# A minibinder against ElaA

The target is ElaA from Bacillaceae, a protein of the GNAT acetyltransferase family. The binding site brings together parts of its helices, strands and loops, and offers a mixture of nonpolar, polar and charged side chains.

Target sequence: MALEWKVRSFEELGTEDLYDILKLRVDVFIVEQNSPYKDLDGKDQTTWHLTATDEGKLVAYARLFDVDEQREARIGRVIVSADARTGGLGQELMRRSIQWLDEKWQRPVIRITAQAHLERFYEKVGFVAVSEPFDEDGILHIAMLRK

Starting binder, 63 residues: SEEEAYEFAKRKMLLYAGLDKEKEVLDFLKENADMVKASADSDYVEIALFEKFFKKFGLKYGQ

This is the structural model for those sequences.
């Protein structure tokens, strides 16, 4: 349970760590969920990469966006590996994502686009739904904000 | 509360499956009642419950 948490820019990632992040994203979003889509969307080069490792093994990940022109930050690509989906690691990942953005941008509004069935999970870390459900690539989503 | 967890699961599952599948959704919730109750206090259990639902209903989903 002694996890190592890091937030790094794209340039700060070594090639091994980048490969591990992308492998985890493919394994979860495409293979486990059987949903082909373009995970590599051109945004990784300009975003921050939050990782948790357990003795070198990547167990949790989130992609963090700096604020946009409206002073809204974003969190995406939220993953806890299948081996680590106990003990509240998902909430810890979100709390650390929020804390990092809050410290960097002095408590900005944070936006996520969440799958509709995860609404209660994100509510527990301070997000509130701000849209009706909408279909995105065949999966129902909701927009949520932490204000 | 356990009642809030049940109503949330029912509402979202009907949203995903469609109103024409209400009997099947209610049957699923009944068949998995212990897991529904546990989902009130565990995010992991709630996510696992929905994954089981998606697989049984042949629905597309993400994490």
């Amino acid at each position: 349970m002694a996890l190592e948490w890091k937030v790094r820019s794209f340039e700060e990632l070594g090639t091994e760590d980048l490969y591990d992040i992308l492998k985890l994203r493919v394994d979860v979003f495409i293979v486990e969920q059987n949903s082909p889509y373009k995970d590599l969307d051109g945004k990784d080069q300009t975003t921050w990469h939050l990782t948790a490792t357990d003795e070198g093994k990547l167990v949790a990940y989130a992609r963090l966006f700096d604020v946009d022109e409206q002073r809204e930050a974003r969190i995406g690509r939220v993953i806890v590996s299948a081996d680590a989906r106990t003990g509240g690691l998902g909430q810890e990942l979100m709390r650390r994502s929020i804390q990092w953005l809050d410290e960097k941008w002095q408590r900005p509004v944070i936006r996520i686009t969440a799958q509709a069935h995860l609404e209660r999970f994100y509510e527990k870390v301070g997000f509130v739904a701000v849209s009706e459900p909408f279909d995105e690539d065949g999966i129902l989503h909701i927009a949520m904000l932490r204000k | 509360s356990e009642e809030e967890a049940y109503e949330f699961a029912k509402r979202k599952m009907l949203l995903y499956a469609g109103l024409d599948k209400e009997k099947e959704v209610l049957d699923f919730l009944k068949e998995n009642a212990d897991m529904v109750k546990a989902s009130a206090d565990s995010d992991y259990v709630e996510i696992a419950l929905f994954e089981k639902f998606f697989k049984k209903f042949g629905l597309k989903y993400g994490q």

The site includes the target's Q115 to K124, P133, D137 to H141, and a stretch from V28 to Y37. The binder meets it with helix 1, helix 3 and a C-terminal loop. Every structure and outcome here comes from computer prediction, with no laboratory measurement behind it.

Each step makes one or more mutations in the template, meaning the best design so far, and is compared with it. Mutations always refer to binder residues.

## The C-terminal loop and the start of helix 1

Step 1 combines A5Q and Y61E. In helix 1, A5 only grazes the target's R120, while Y61 in the loop lies lightly against the target's E32, Q33, Q115 and I139. Computed binding goes down sharply, and the template stays. The variant has no reliable placement on the target, so its contacts cannot be read. A glutamate might be repelled by the target's E32, but either mutation could be responsible.

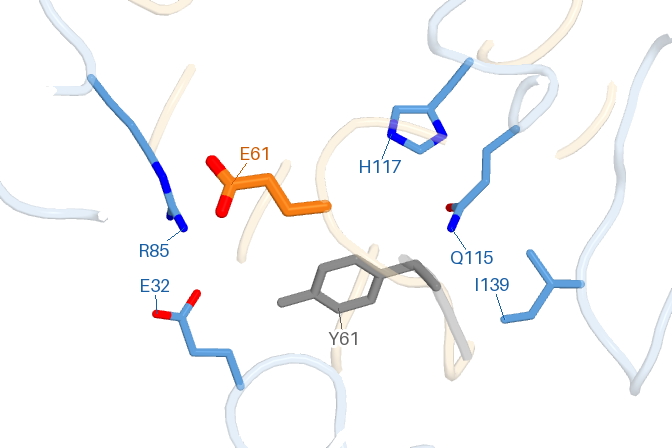
Y61E, overlaid on the template's pose, near the target's E32, Q115 and I139, with the old side chain gray, the new one orange and target residues blue. These views use one predicted model apiece and draw its polar contacts as dashes; the text counts only contacts that most of the models share.

Step 2 makes G62Y and Q63A in the loop. G62 offers only a backbone hydrogen bond to the target's Q115. Q63 rests against the target's V28 and hydrogen-bonds to R85 and the backbone of V80. The variant is a better predicted binder and becomes the template. Y62 keeps the bond to Q115, adds a backbone bond to Q33, and fits among the target's F29, Q33, Y37, Q115 and I139, whereas A63 makes only faint contact. The ring plausibly fills space that glycine left empty, though this pair alone cannot assign the credit.

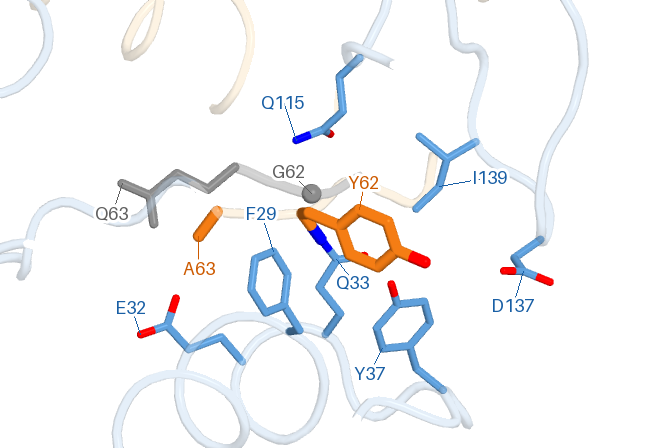
G62Y and Q63A beside the target's F29, Q33, Y37, Q115 and I139.

## Helices 1 and 3 around the target's H117

Step 3 is F54Y, in helix 3, where the phenylalanine lies against the target's H117. Computed binding falls steeply, and the mutation is dropped. No dependable complex emerges to show why. Tyrosine adds only a hydroxyl, so one possibility is that the position has neither room nor a hydrogen-bond partner for it.

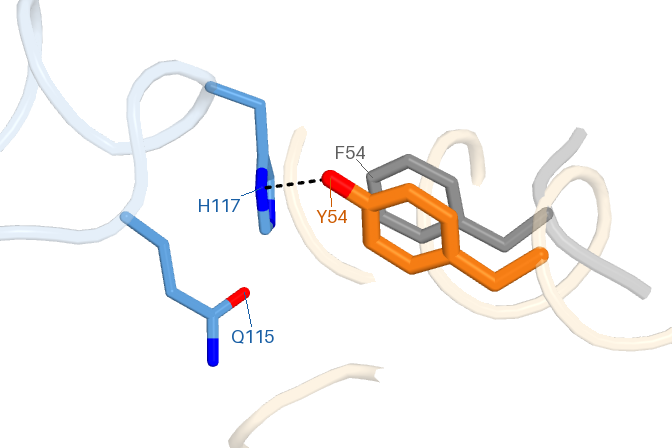
F54Y next to the target's Q115 and H117.

Step 4 brings together K12I, L15R and Y44D. In helix 1, K12 touches the target's A116 and forms a salt bridge with E119, and L15 sits against the target's P133 and L140. In helix 3, Y44 leans on the target's R85 and T86. Computed binding goes up, and all three mutations enter the template.

I12 now lies against the target's A116 and H117. R15 keeps the leucine's contacts and adds a hydrogen bond to the backbone of P133, while D44 merely skims R85 to G87. Nearby residues adjust too: the binder's R11 takes over the salt bridge to E119, and its F8 reaches H117. The binder's Y16 loses its contact with A116 and its bonds to the backbone of A116 and H117, and now meets I139. Helix 1 may simply be better seated, but no single mutation can claim the gain.

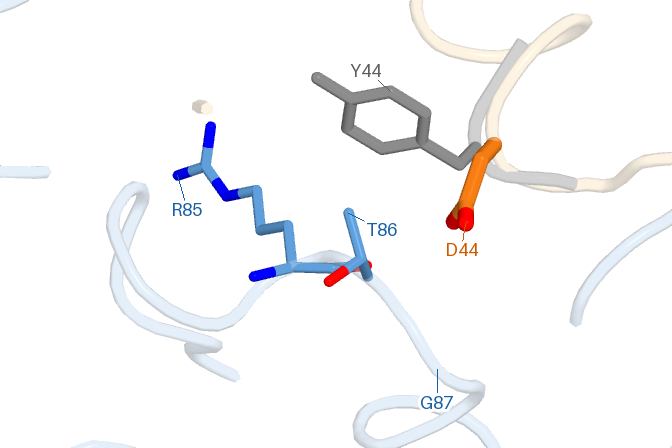
Y44D alongside the target's R85, T86 and G87.

## Charged side chains in the loop and helix 3

Step 5 tries K60V. This loop lysine hydrogen-bonds to the target's S35 and the backbone of D137, and lies along I139. The result is a much poorer predicted binder, so K60 stays. V60 touches the target's Q33 and I139 but makes neither hydrogen bond. Lysine combines a long nonpolar stem with a polar tip, and valine probably replaces only the stem's role.

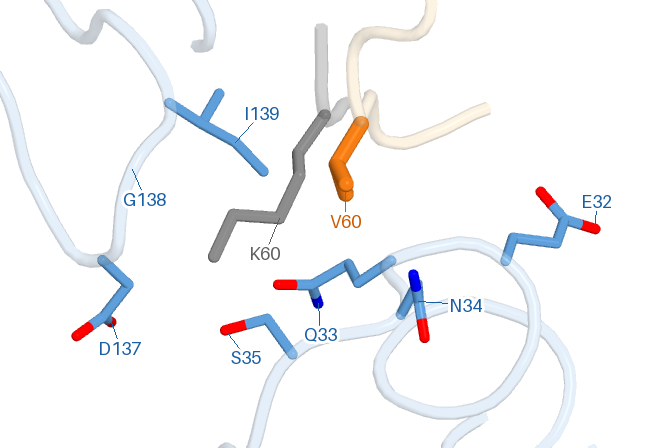
K60V among the target's Q33, S35, D137 and I139.

Step 6 makes D43K in helix 3. The aspartate contacts the target's F121 and K124, forming a salt bridge with the latter and a hydrogen bond with Q91. Computed binding drops a long way, and the template is unchanged. The prediction yields no trustworthy arrangement of the two chains. A longer, positive side chain beside the target's K124 is likely to bring repulsion, crowding or both.

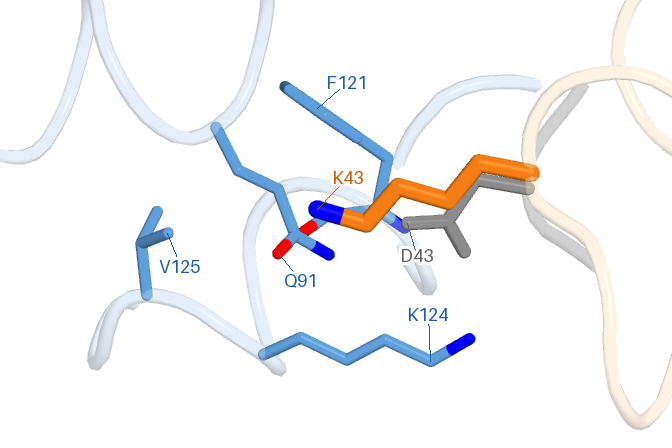
D43K, superposed on the template's pose, with the target's Q91, F121 and K124.

## Aromatic side chains across the interface

Step 7 combines Y16M, F50L and A63Y. Y16 lies against the target's I139 and L140 and hydrogen-bonds to the backbone of L140. F50, in helix 3, meets the target's H117, and A63 just brushes the target's V28, E32, Q33 and R85. This variant is a far poorer predicted binder and is set aside. Its position on the target is uncertain. Losing the ring against H117 or adding bulk at the chain's end could matter, but the three effects cannot be separated.

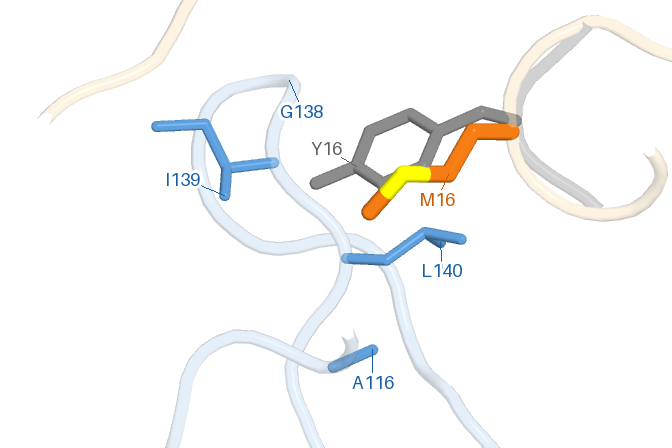
Y16M, laid onto the template's pose, near the target's A116, I139 and L140.

Step 8 makes F8L, K60Y and Y61F. F8 sits against the target's H117, E119 and R120. K60 has its bonds to the target's S35 and D137 and its contact with I139, and the backbone of Y61 hydrogen-bonds to the target's Q33. Computed binding goes down heavily, and none of the three is kept. There is no credible complex to inspect. Removing K60 was already costly in step 5, so this result says little about F8L or Y61F individually.

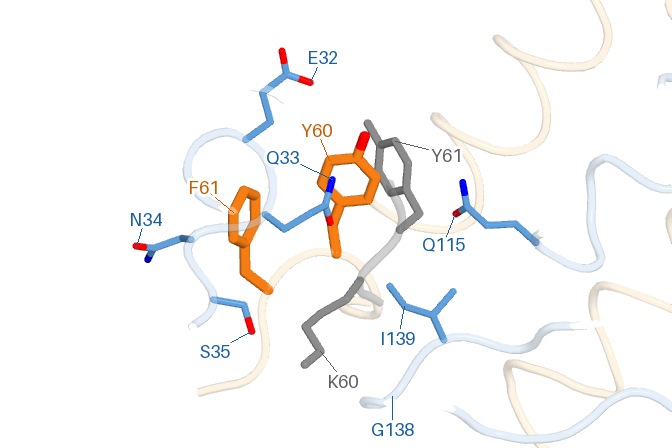
K60Y and Y61F, overlaid on the template's pose, near the target's Q33, S35 and I139.

Step 9 joins A9I, I12Q and Y62S. A9 in helix 1 has no consistent contact with the target. I12 touches the target's A116 and H117, and Y62 nestles among F29, Q33, Q115 and I139, with its backbone bonded to Q115. The outcome is a much poorer predicted binder, and the template holds. The variant finds no well-defined binding position. Weakening nonpolar contact in both helix 1 and the loop is a reasonable explanation, although A9I may contribute.

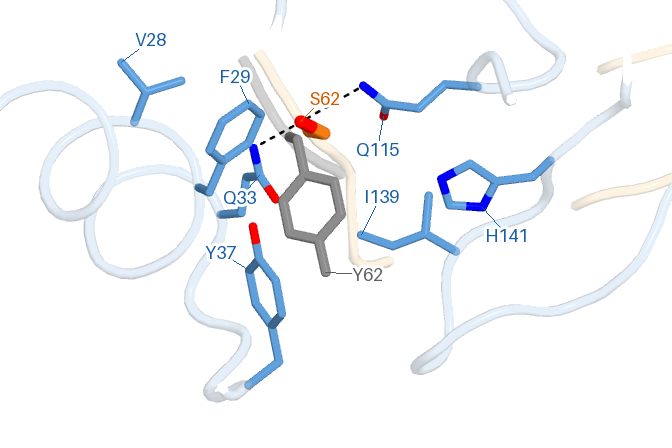
Y62S with the target's F29, Q33, Y37, Q115 and I139.

Step 10 is Y16A alone, removing the helix 1 ring that touches the target's I139 and L140 and bonds to the backbone of L140. Computed binding goes up, and this variant becomes the template. A16 makes only glancing contact with L140, so the contacts do not explain the gain. Perhaps a small residue that favors helices lets its neighbors settle more comfortably. Since the tyrosine is dispensable, its absence is unlikely to be what hurt step 7, though methionine's own effect remains unknown.

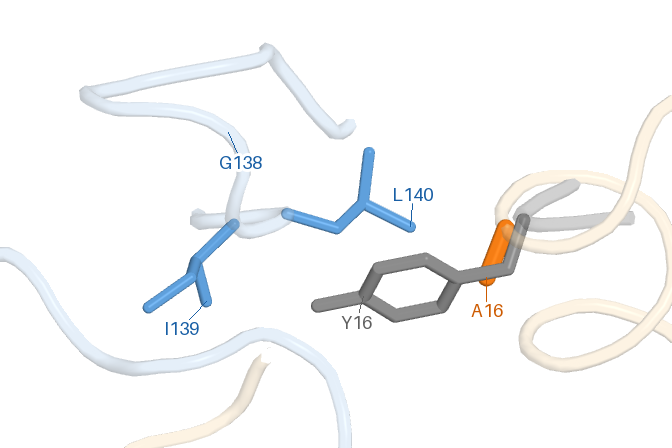
Y16A beside the target's G138, I139 and L140.

## Contacts near the target's R120, K124 and F29

Step 11 makes D43N, changing the aspartate that touches the target's F121, pairs with K124 and bonds to Q91. Computed binding is about the same, and the template keeps D43. N43 still contacts F121 and K124 but has neither the salt bridge nor the hydrogen bond, and the binder's K60 gains a contact with the target's G138. Read with step 6, this suggests that a negative charge is optional here, provided the side chain is compact and not positive.

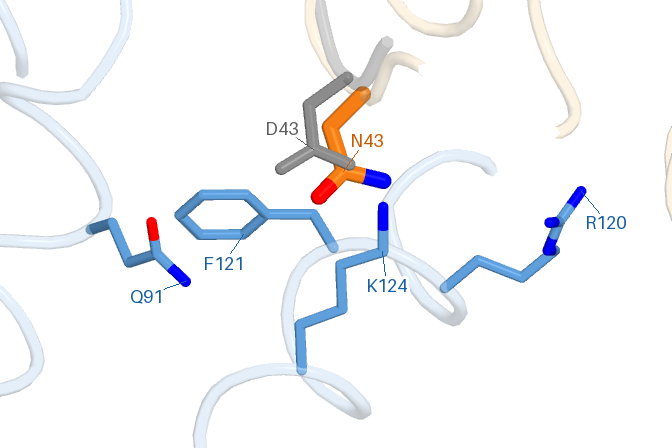
D43N among the target's Q91, R120, F121 and K124.

Step 12 tries A5W, where the alanine is just within reach of the target's R120. Computed binding declines sharply, so A5 stays. The tryptophan does make fuller contact with R120, but other binder residues pay for it: F8 loses the target's H117, R11 its salt bridge with E119, and I12 its contact with A116. The large ring probably pushes helix 1 out of its seat.

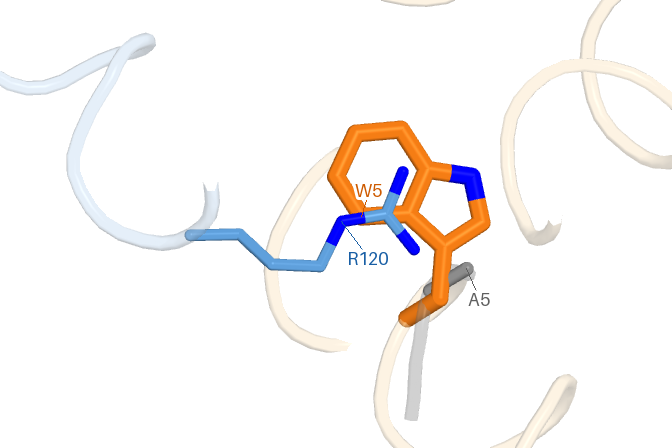
A5W next to the target's R120.

Step 13 is Y62G, taking away the ring that lies among the target's F29, Q33, Q115 and I139. This is a far poorer predicted binder, and Y62 is retained. Glycine preserves the backbone bond to Q115 but none of the ring's contacts, and the binder's K60 loses its bond to the target's S35. The tyrosine therefore seems both to fill this recess and to steady the loop, which supports G62Y as the source of the gain in step 2.

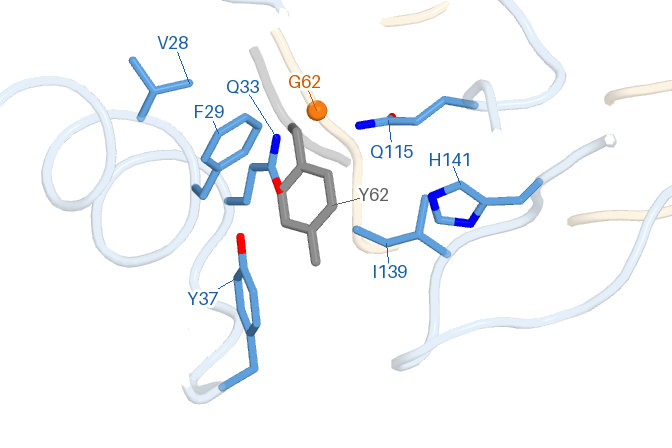
Y62G with the target's F29, Q33, Y37, Q115 and I139.

Step 14 makes A5V, again at the alanine that grazes the target's R120. Computed binding hardly moves, and the template is kept. V5 touches R120 just as lightly. Together with step 12, this suggests room for a small side chain but not a bulky one.

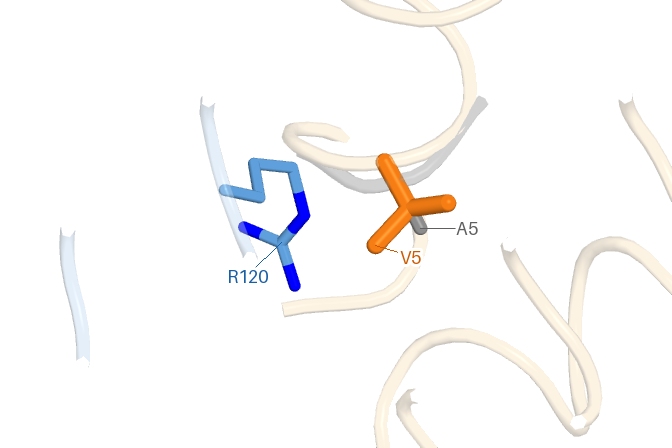
A5V near the target's R120.

## Along helices 2 and 3

Step 15 is K30E, at a helix 2 lysine with no regular target contact. The variant is about as good a predicted binder as the template and is not adopted. E30 also stays clear of the target, which probably explains why reversing the charge matters so little.

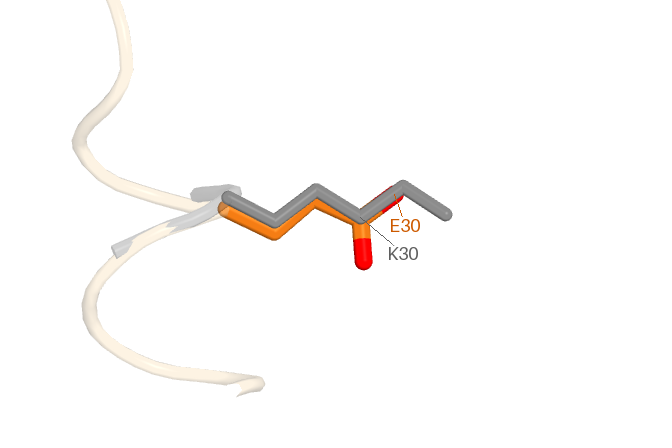
K30E, with no target residue close enough to draw.

Step 16 makes V45A in helix 3, where the valine has no lasting contact with the target. Computed binding is essentially unchanged, and V45 stays. A45 makes no steady contact either, and the helix appears to tolerate the smaller side chain.

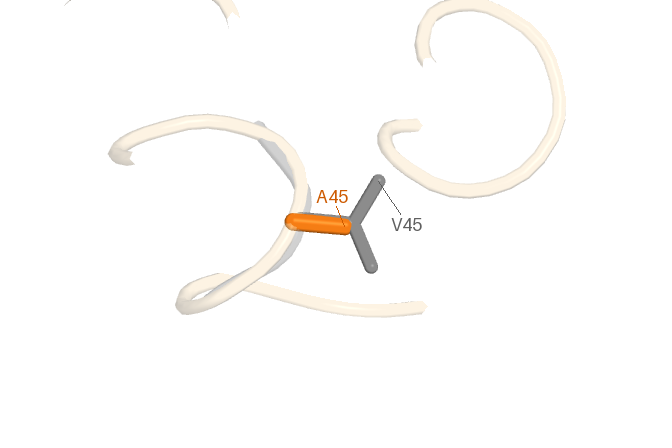
V45A, with no target residue near enough to be shown.

Step 17 tries D34E at a helix 2 aspartate that does not consistently meet the target. Computed binding holds level, leaving the template as it is. E34 keeps the charge and likewise remains off the interface, so its extra length presumably has little to act on.

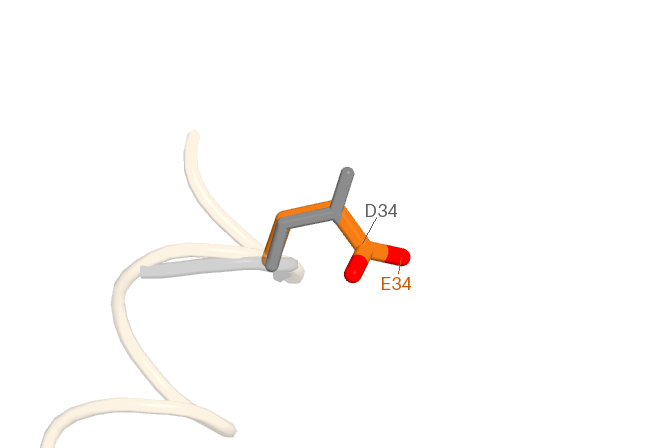
D34E, with no target residue within drawing range.

## Helix 1 at the target's A116

Step 18 makes I12Q by itself, replacing the isoleucine that lies against the target's A116 and H117. Computed binding goes down steeply, and I12 remains. Q12 keeps A116 and gains a hydrogen bond to E119, but loses H117. The binder's R11 also gives up its salt bridge with E119, and its R15 loses both the bond to P133 and the contact with L140. Isoleucine's branched, nonpolar shape seems to hold this face of the helix in place. This mutation could also account for part of the loss in step 9.

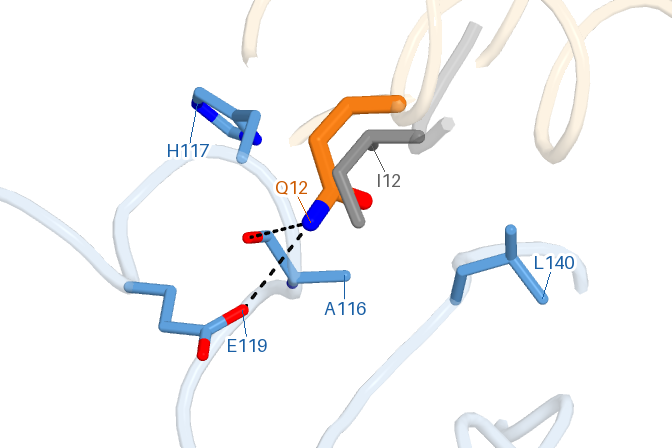
I12Q among the target's A116, H117, E119 and L140.

## What ElaA wants from a binder

The best design is the template from step 10, carrying K12I, L15R, Y16A, Y44D, G62Y and Q63A. It is a far better predicted binder than the starting design, and its interface is modelled with confidence.

Final sequence: SEEEAYEFAKRIMLRAAGLDKEKEVLDFLKENADMVKASADSDDVEIALFEKFFKKFGLKYYA

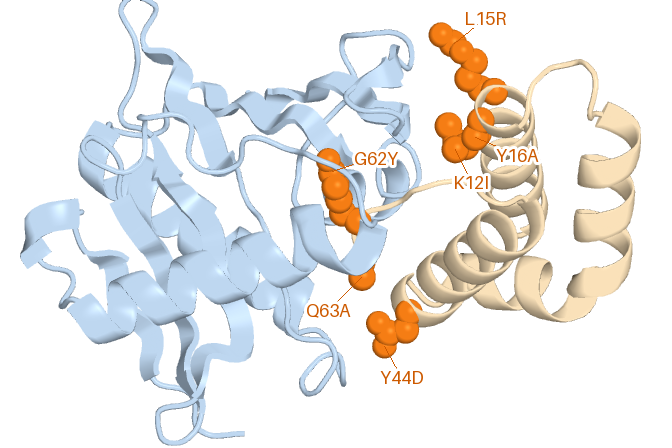
The whole final complex, with the target pale blue, the binder pale orange and side chains that differ from the start shown as orange spheres.

The predictions favor nonpolar cover for the target's A116 to L118, supplied by the binder's F8, I12, I47, F50 and F54. Single mutations support isoleucine at 12 and phenylalanine at 54, while the case for the others rests mainly on their contacts. In the loop, they favor a tyrosine at 62 beside the target's F29 and I139, and a lysine at 60 that can reach the target's S35.

Polar contacts surround this core. The binder's R11 pairs with the target's E119, E46 pairs with R120, and R15 bonds to the backbone of P133, though none was tested alone. Facing the target's K124, position 43 suits a compact aspartate or asparagine. Small residues do well at 5 and 16, and positions 30, 34 and 45 tolerate the changes tried.

The predictions argue against bulk at binder position 5, a polar side chain at 12, lysine at 43, an added hydroxyl at 54, and trimming the side chains at 60 or 62. They also give no reason to chase a new contact that unseats the ones around it.